The target is a bacterial WYL domain-containing protein.

Target sequence: MQRQALPPDFEETRDTTAQDLESVPDINLDAVHMLERCMAEYHIAEVDYAEPDDRPATIRIRPAFIRTSKARNLVAWGFPVGADHWIDLRLDRIRDVRDTGEVFQPRW

Starting minibinder sequence: QVTAKDIRSLAGKLMREYIKDPQVRDAIIDAVDENGVPSEPGEPDVVLSDKTVKKVLKALNKAVKAAEKVLAAQ

Structure prediction before any mutation:
Amino acid sequence: MQRQALPPDFEETRDTTAQDLESVPDINLDAVHMLERCMAEYHIAEVDYAEPDDRPATIRIRPAFIRTSKARNLVAWGFPVGADHWIDLRLDRIRDVRDTGEVFQPRW
Amino acid sequence: QVTAKDIRSLAGKLMREYIKDPQVRDAIIDAVDENGVPSEPGEPDVVLSDKTVKKVLKALNKAVKAAEKVLAAQ
């Protein structure tokens, strides 16, 4: 079985690798690894995040995946608890991640 | 009146339908990001101009039609 190629305005993409993470300065790798564990286990993550004006926030999120943006920013994509919309968390703004142990049902 | 949050909710629903195909999933995300719809936490929700709404909906529809074409060829 062979998939037809996507149209030209669809770029090939890949999941973020360890090499990609090491190439971005100021990333808390321990926090990112915890976020990746929450993604794999379907656990709600509690994320300490620096919002755009450096205001600290704690965000409870159902994390889905990490991607590389066109600006070479690494972002974690997910749905905040209680929301039906997604958000991007820039990895360089993540200060800490805790596994809450709460299991969610991925609707994806 | 369409807001950034409305677009992210629509795009999220579409991504859930296509999440198993990373290329389609990422095309949906790129349609939102390239047309300037805020997605970062802490940003206030904004009402989008009619021009922005038309552009992002056109890009989203293009991504979905491309996905349907690929799936139909299988």

All structures and outcomes here were computed, with each change judged from a predicted interface rather than measured.

The first trial made the substitution Glu40Gln in the binder, and predicted binding was reduced. Glu40, in a loop, had formed a salt bridge with the target's Arg93. Glutamine has nearly the same shape but no charge, and the variant could not be placed reliably on the target. The negative charge therefore seemed to matter, and the starting design remained the best design so far.

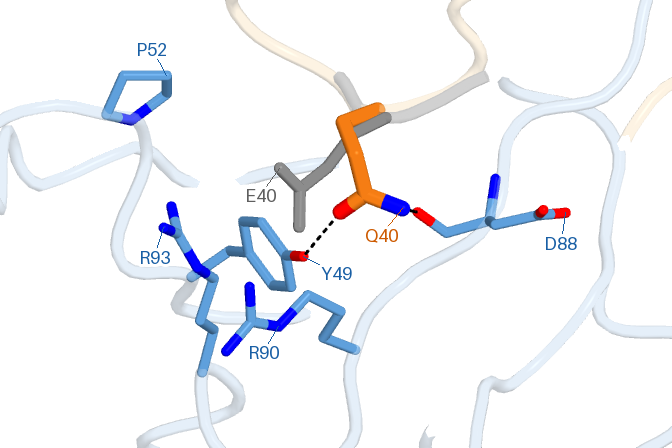
Glu40Gln near target Tyr49, Arg90 and Arg93, with the old side chain in gray, the new one in orange and target residues in blue. Dashes in these pictures mark polar contacts in a single prediction; the discussion ignores those that don't recur across predictions.

Pro44Glu, further along that loop, improved predicted binding. The proline had made no consistent contact, whereas the glutamate lay against the target's His85. The binder also shifted, bringing its Ile29 onto target Trp86, while its Ser9 and Ile19 stopped packing on target Asp84 and Phe65, respectively. The gain may have come from the new contact or from freeing the loop of a rigid proline. This variant became the best design so far.

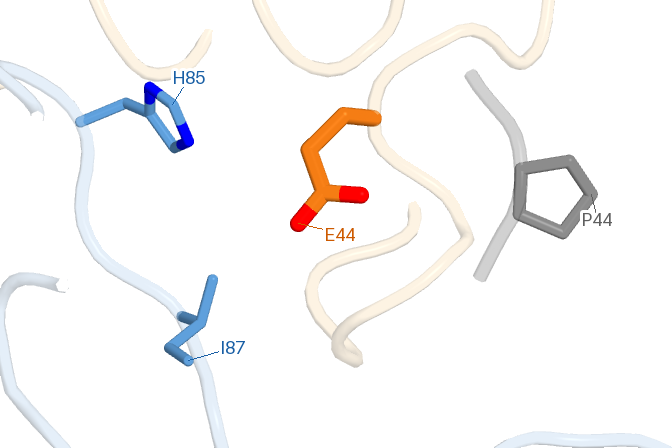
Pro44Glu beside target His85 and Ile87, with the old binder laid onto the new pose.

With Lys5Gln/Met15Trp/Glu40Trp, predicted binding was sharply reduced. In the binder's first helix, Lys5 had rested on target His85 and Met15 on target Trp77 and Trp86, while Glu40 had paired with target Arg93. No dependable pose emerged. Losing the charge at position 40 again was a plausible cause, although the other substitutions could have contributed. All three were discarded.

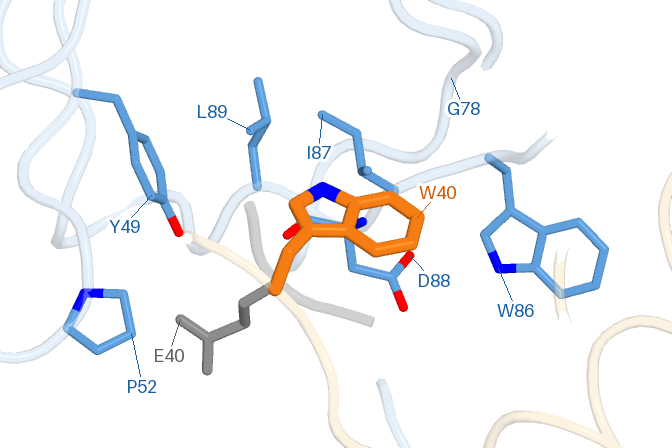
Glu40Trp near target Tyr49, Pro52 and Asp88, with the variant laid onto the earlier pose.

Gly42Ser alone greatly reduced predicted binding. This loop glycine had only grazed the target's Glu51, so its contacts did little to explain why the variant had no well-defined binding position. Glycine can adopt backbone angles that strain other residues, and the loop may have needed such a turn. Gly42 was kept.

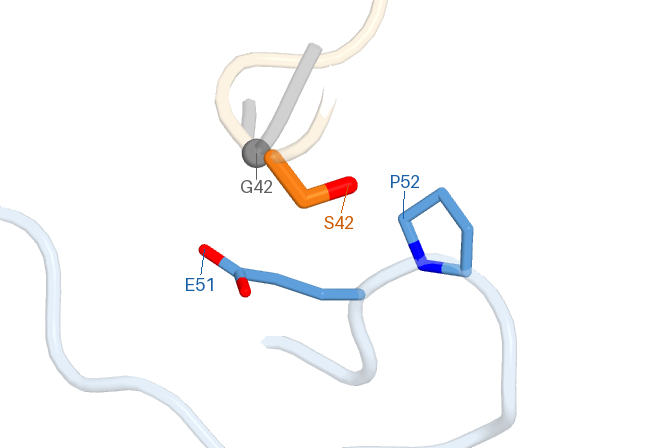
Gly42Ser near target Glu51 and Pro52, with the variant laid onto the earlier pose.

The next trial, Lys5Trp/Asp26Leu, reduced predicted binding by a wide margin and was dropped. The binder's Lys5 had lain against target His85, while Asp26, in the second helix, had no stable contact in the current pose. Both charged side chains became hydrophobic, and the placement of the binder became uncertain. Neither substitution could be blamed separately.

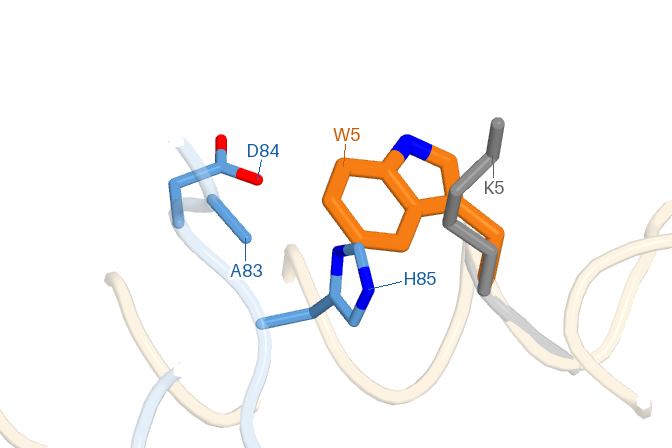
Lys5Trp near target Ala83, Asp84 and His85, with the variant laid onto the earlier pose.

Ser39Phe/Pro41Phe/Glu44Tyr put three aromatic residues into the binder's loop, and predicted binding was heavily reduced. Ser39 had hydrogen-bonded to target Asp88 through both backbone and side chain, Pro41 had nestled against target Tyr49, Ile59 and Leu89, and Glu44 had met target His85. The variant gave no credible pose and was set aside. A loop lying so close to the target's strands probably had little room for large rings.

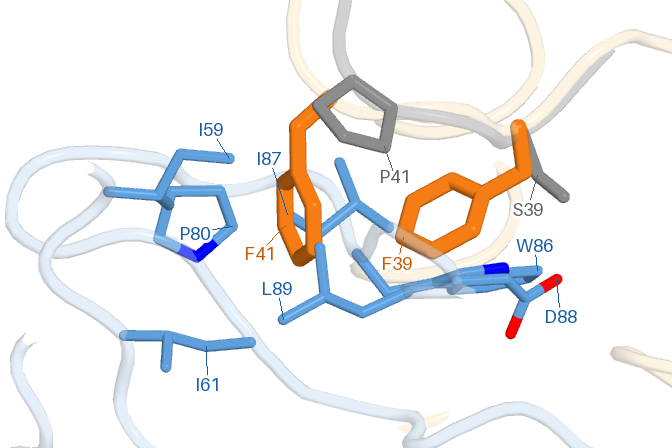
Ser39Phe and Pro41Phe near target Ile59, Asp88 and Leu89, with the variant laid onto the earlier pose.

Predicted binding improved with Ile19Gly/Ala66Tyr. Ile19, in the loop after the first helix, had only brushed target Arg107, and the glycine similarly brushed target Trp108. Position 66, in the third helix, made no lasting contact as either residue. Elsewhere, the binder's Met15 gained packing on target Phe79, and its Arg8 lost packing on target Trp86. The substituted residues' own contacts did not explain the gain, which may have been indirect. Both were carried into the new best design so far.

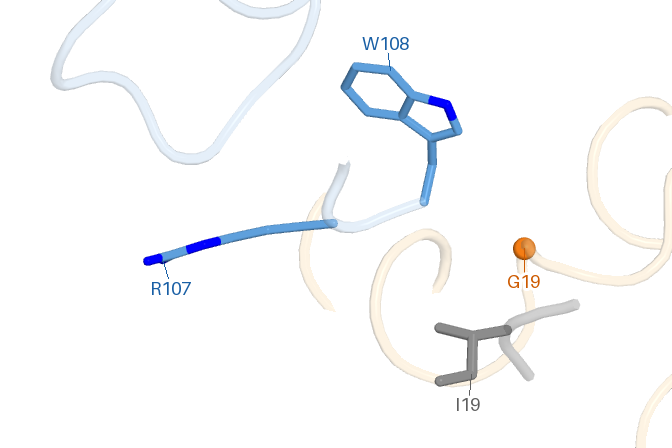
Ile19Gly beside target Arg107 and Trp108.

Ala11Gly/Asp33Glu/Ser39Gly improved predicted binding. In the first helix, position 11 went from packing on target Trp86 to hardly reaching it. In the second, the longer Glu33 preserved the salt bridge with target Arg67 and the contacts with target Lys70, and also reached target Ser69. Gly39 gave up the serine's side-chain hydrogen bond to target Asp88 but retained the backbone one.

The binder's Arg8 now formed a salt bridge with that aspartate, perhaps because the serine had made way. Binder Arg25 also gained packing on target Trp108, while binder Ser9 lost a hydrogen bond to target Asp84. The three substitutions shared the credit, and the variant became the best design so far.

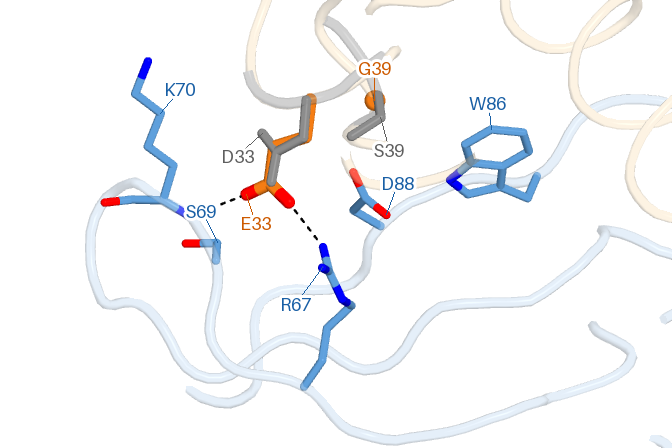
Asp33Glu and Ser39Gly with target Arg67, Ser69, Lys70 and Asp88.

For Ser9Trp/Ile28Met/Ile29Met, predicted binding was reduced. Trp9 packed on target Asp84, which the serine had scarcely reached, and Met29 kept the isoleucine's contacts with target Arg67, Trp77 and Trp86. Met28, however, largely withdrew from Trp86, and the binder's Arg8 lost its hydrogen bond to that residue's backbone. A looser hold on this tryptophan may have outweighed the new packing. The substitutions were not retained.

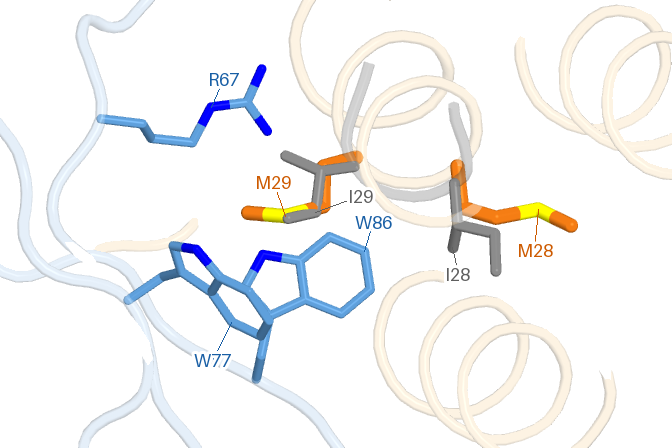
Ile28Met and Ile29Met with target Arg67, Trp77 and Trp86.

Arg16His, in the first helix, left predicted binding essentially unchanged. The arginine had formed a salt bridge with target Asp84 but also lay against the like-charged target Arg107. Histidine had neither interaction and instead made a backbone hydrogen bond with Arg107. Losing an attraction and a repulsion together may have roughly balanced out. The best design so far kept Arg16.

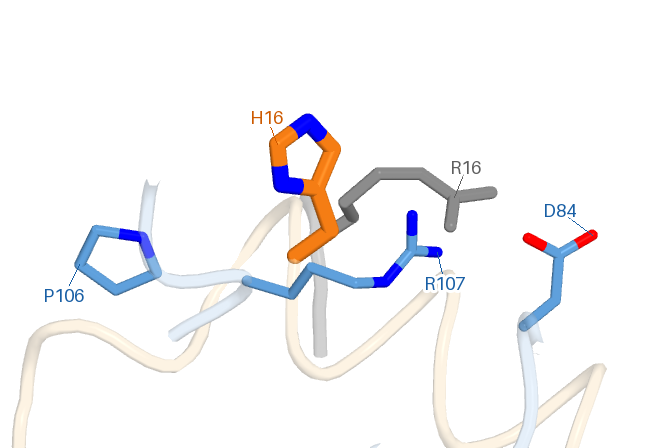
Arg16His with target Asp84, Pro106 and Arg107.

Predicted binding was also about unchanged by Lys20Arg/Arg25Asp/Val32Met. In the loop, Arg20 packed on target Pro106 and Trp108, where lysine had only skimmed the tryptophan. In the second helix, the short Asp25 kept target Trp77 but lost Phe65 and Trp108, and Met32 lay on target Trp86 as valine had. Binder Asp26 also gained a salt bridge with target Arg67. Gains and losses apparently offset each other, and the variant was not adopted.

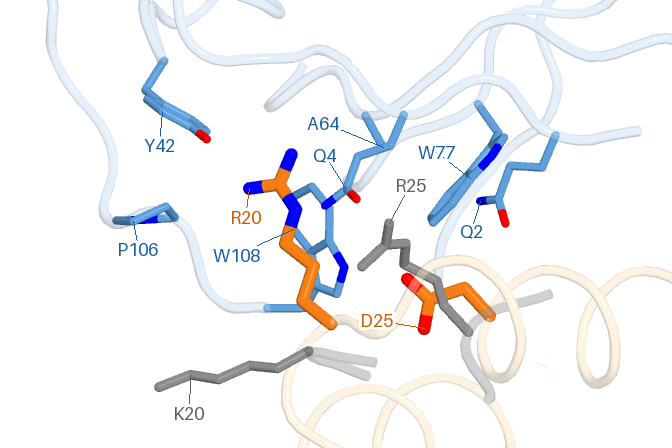
Lys20Arg and Arg25Asp near target Trp77, Pro106 and Trp108.

Shortening a loop side chain through Glu44Asp left predicted binding much as it was. The aspartate still lay against target His85 and added a hydrogen bond to it, without evident benefit. Either acidic residue seemed to suit this position, and Glu44 stayed.

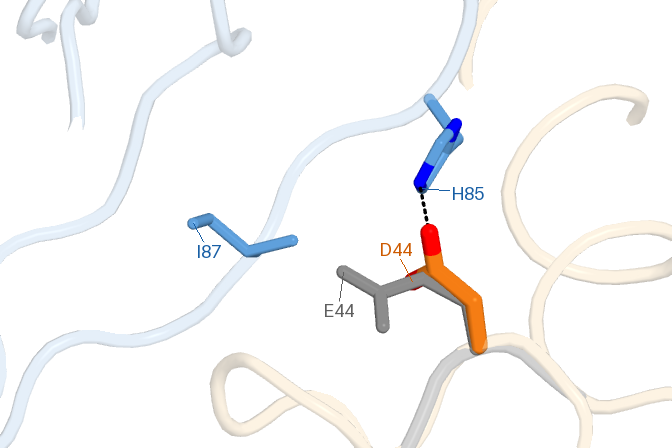
Glu44Asp beside target His85 and Ile87, with the old binder laid onto the new pose.

Lys20Arg/Ile28Trp/Ile29Leu strongly reduced predicted binding. Arg20 packed on target Trp108, and Leu29 added target Phe65 to the isoleucine's partners. Trp28, however, lost the contact that Ile28 had made with target Trp86. The binder's Arg8 also lost its hydrogen bond to the Trp86 backbone, and its Met15 left target Phe79 and Trp108. Since Arg20 had been tolerated in an earlier combination, the second-helix substitutions were the likelier cause, perhaps through excess bulk at position 28. The variant was discarded.

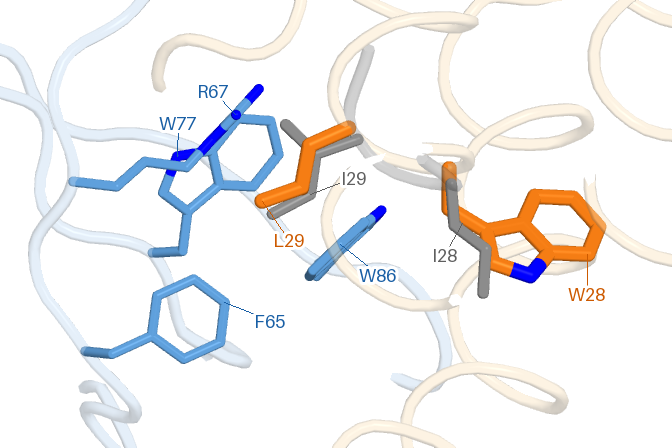
Ile28Trp and Ile29Leu with target Phe65, Arg67, Trp77 and Trp86, with the old binder laid onto the new pose.

A large reduction in predicted binding followed Lys5Tyr/Val32Trp. The binder's Lys5 had contacted target His85, and its Val32 target Trp86, but the variant settled into no clear pose and was dropped. Position 32 had accepted a flexible methionine, so a rigid tryptophan may have crowded the site. Replacing Lys5 could also have been responsible.

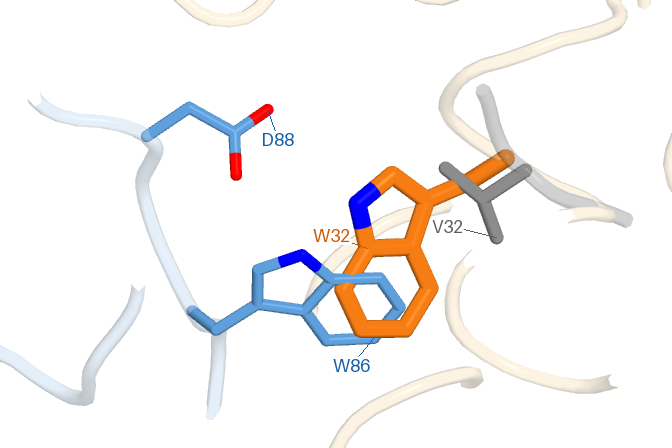
Val32Trp near target Trp86 and Asp88, with the variant laid onto the earlier pose.

Arg8Glu/Met15Trp/Arg25Ile reduced predicted binding severely, leaving no trustworthy pose. The binder's Arg8 had engaged target Trp86 and Asp88, and a glutamate would be expected to repel that aspartate. Met15 had fitted among target Trp77, Phe79, Trp86 and Trp108, where a large ring might not fit. Arg25 had lain along target Phe65, Trp77 and Trp108. Any of these substitutions could have contributed, and none was kept.

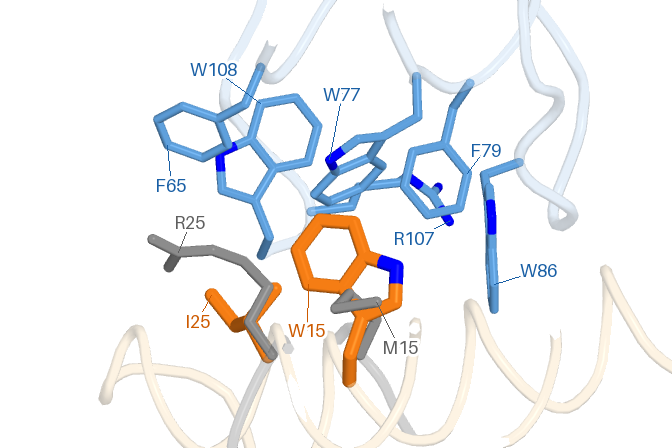
Met15Trp and Arg25Ile among target Phe65, Trp77, Phe79, Trp86 and Trp108, with the variant laid onto the earlier pose.

Under Gly11Asp/Glu43Ser, predicted binding was greatly reduced. The binder's Gly11 had sat just within reach of target Trp86, while its loop residue Glu43 had no regular partner. The variant could not be positioned with any certainty and was rejected. Alanine and glycine had both been accommodated at position 11, so a larger, charged group beside the tryptophan was a reasonable suspect, though it was not tested alone.

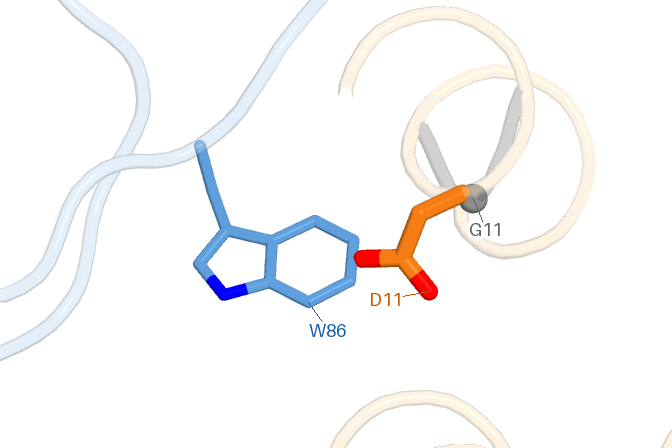
Gly11Asp beside target Trp86, with the variant laid onto the earlier pose.

The single substitution Arg8Met reduced predicted binding drastically. Methionine still packed on target Trp86 and also touched target His85, but it could form neither the hydrogen bond to the Trp86 backbone nor the salt bridge with target Asp88. This suggested that the arginine's charged, hydrogen-bonding tip supplied something that packing could not replace. Arg8 was retained.

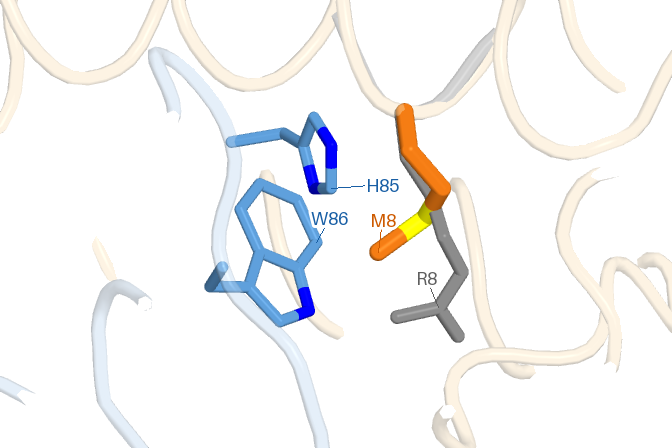
Arg8Met with target His85 and Trp86, with the old binder laid onto the new pose.

With Met15Ile, predicted binding was virtually unchanged. Isoleucine kept the contacts with target Trp77, Trp86 and Trp108 but not Phe79, and the binder's Arg25 and Ile28 lost packing on target Trp108 and Trp86, respectively. This aromatic patch appeared to accept either medium-sized hydrophobic residue. Met15 stayed in place.

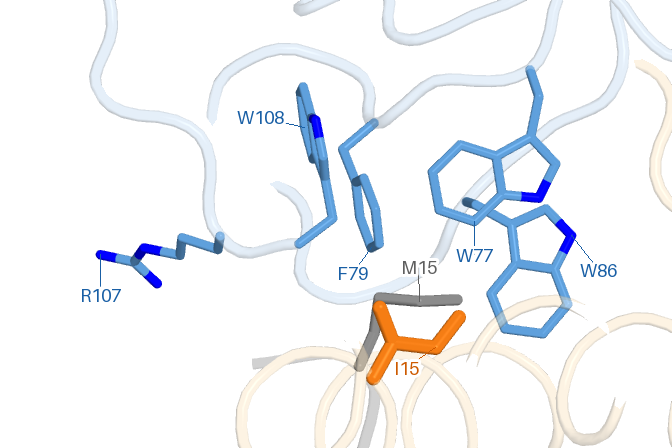
Met15Ile among target Trp77, Phe79, Trp86 and Trp108.

The best design overall carried Ala11Gly/Ile19Gly/Asp33Glu/Ser39Gly/Pro44Glu/Ala66Tyr. Its predicted binding was greatly improved over the starting design, and its interface was modelled with confidence.

Final sequence: QVTAKDIRSLGGKLMREYGKDPQVRDAIIDAVEENGVPGEPGEEDVVLSDKTVKKVLKALNKAVKYAEKVLAAQ

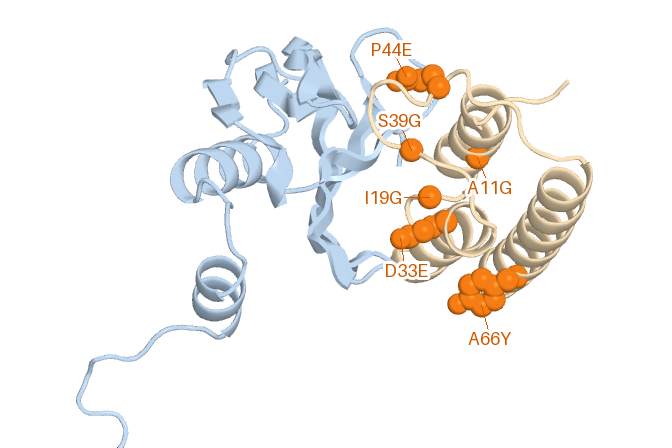
The final complex, with the target in pale blue, the binder in pale orange and the side chains that differ from the start as orange spheres.

Taken together, the predictions favored a binder that covered the target's aromatic patch of Trp77, Phe79, Trp86 and Trp108 with moderately sized hydrophobic side chains. These were methionine or isoleucine at binder position 15, isoleucines at 28 and 29, and valine or possibly methionine at 32, with glycine or alanine nearby at 11.

Around that patch, they favored matched charges. Single substitutions gave the clearest support to binder Arg8, which engaged target Asp88 and the Trp86 backbone, and to binder Glu40, which paired with target Arg93. Binder Glu33 met target Arg67, and either acidic residue at position 44 suited target His85. The preferred binder loop was compact, with a small residue at 39 bonding to the backbone of target Asp88, Pro41 against target Tyr49, Ile59 and Leu89, and glycine at 42.

The predictions argued against removing the charge at binder position 8 or 40, or replacing Gly42. Less certainly, because these substitutions came only in combinations, they disfavored replacing Lys5, placing aspartate at 11, and introducing large aromatic rings at 15, 28, 32 or in the loop from 39 to 44.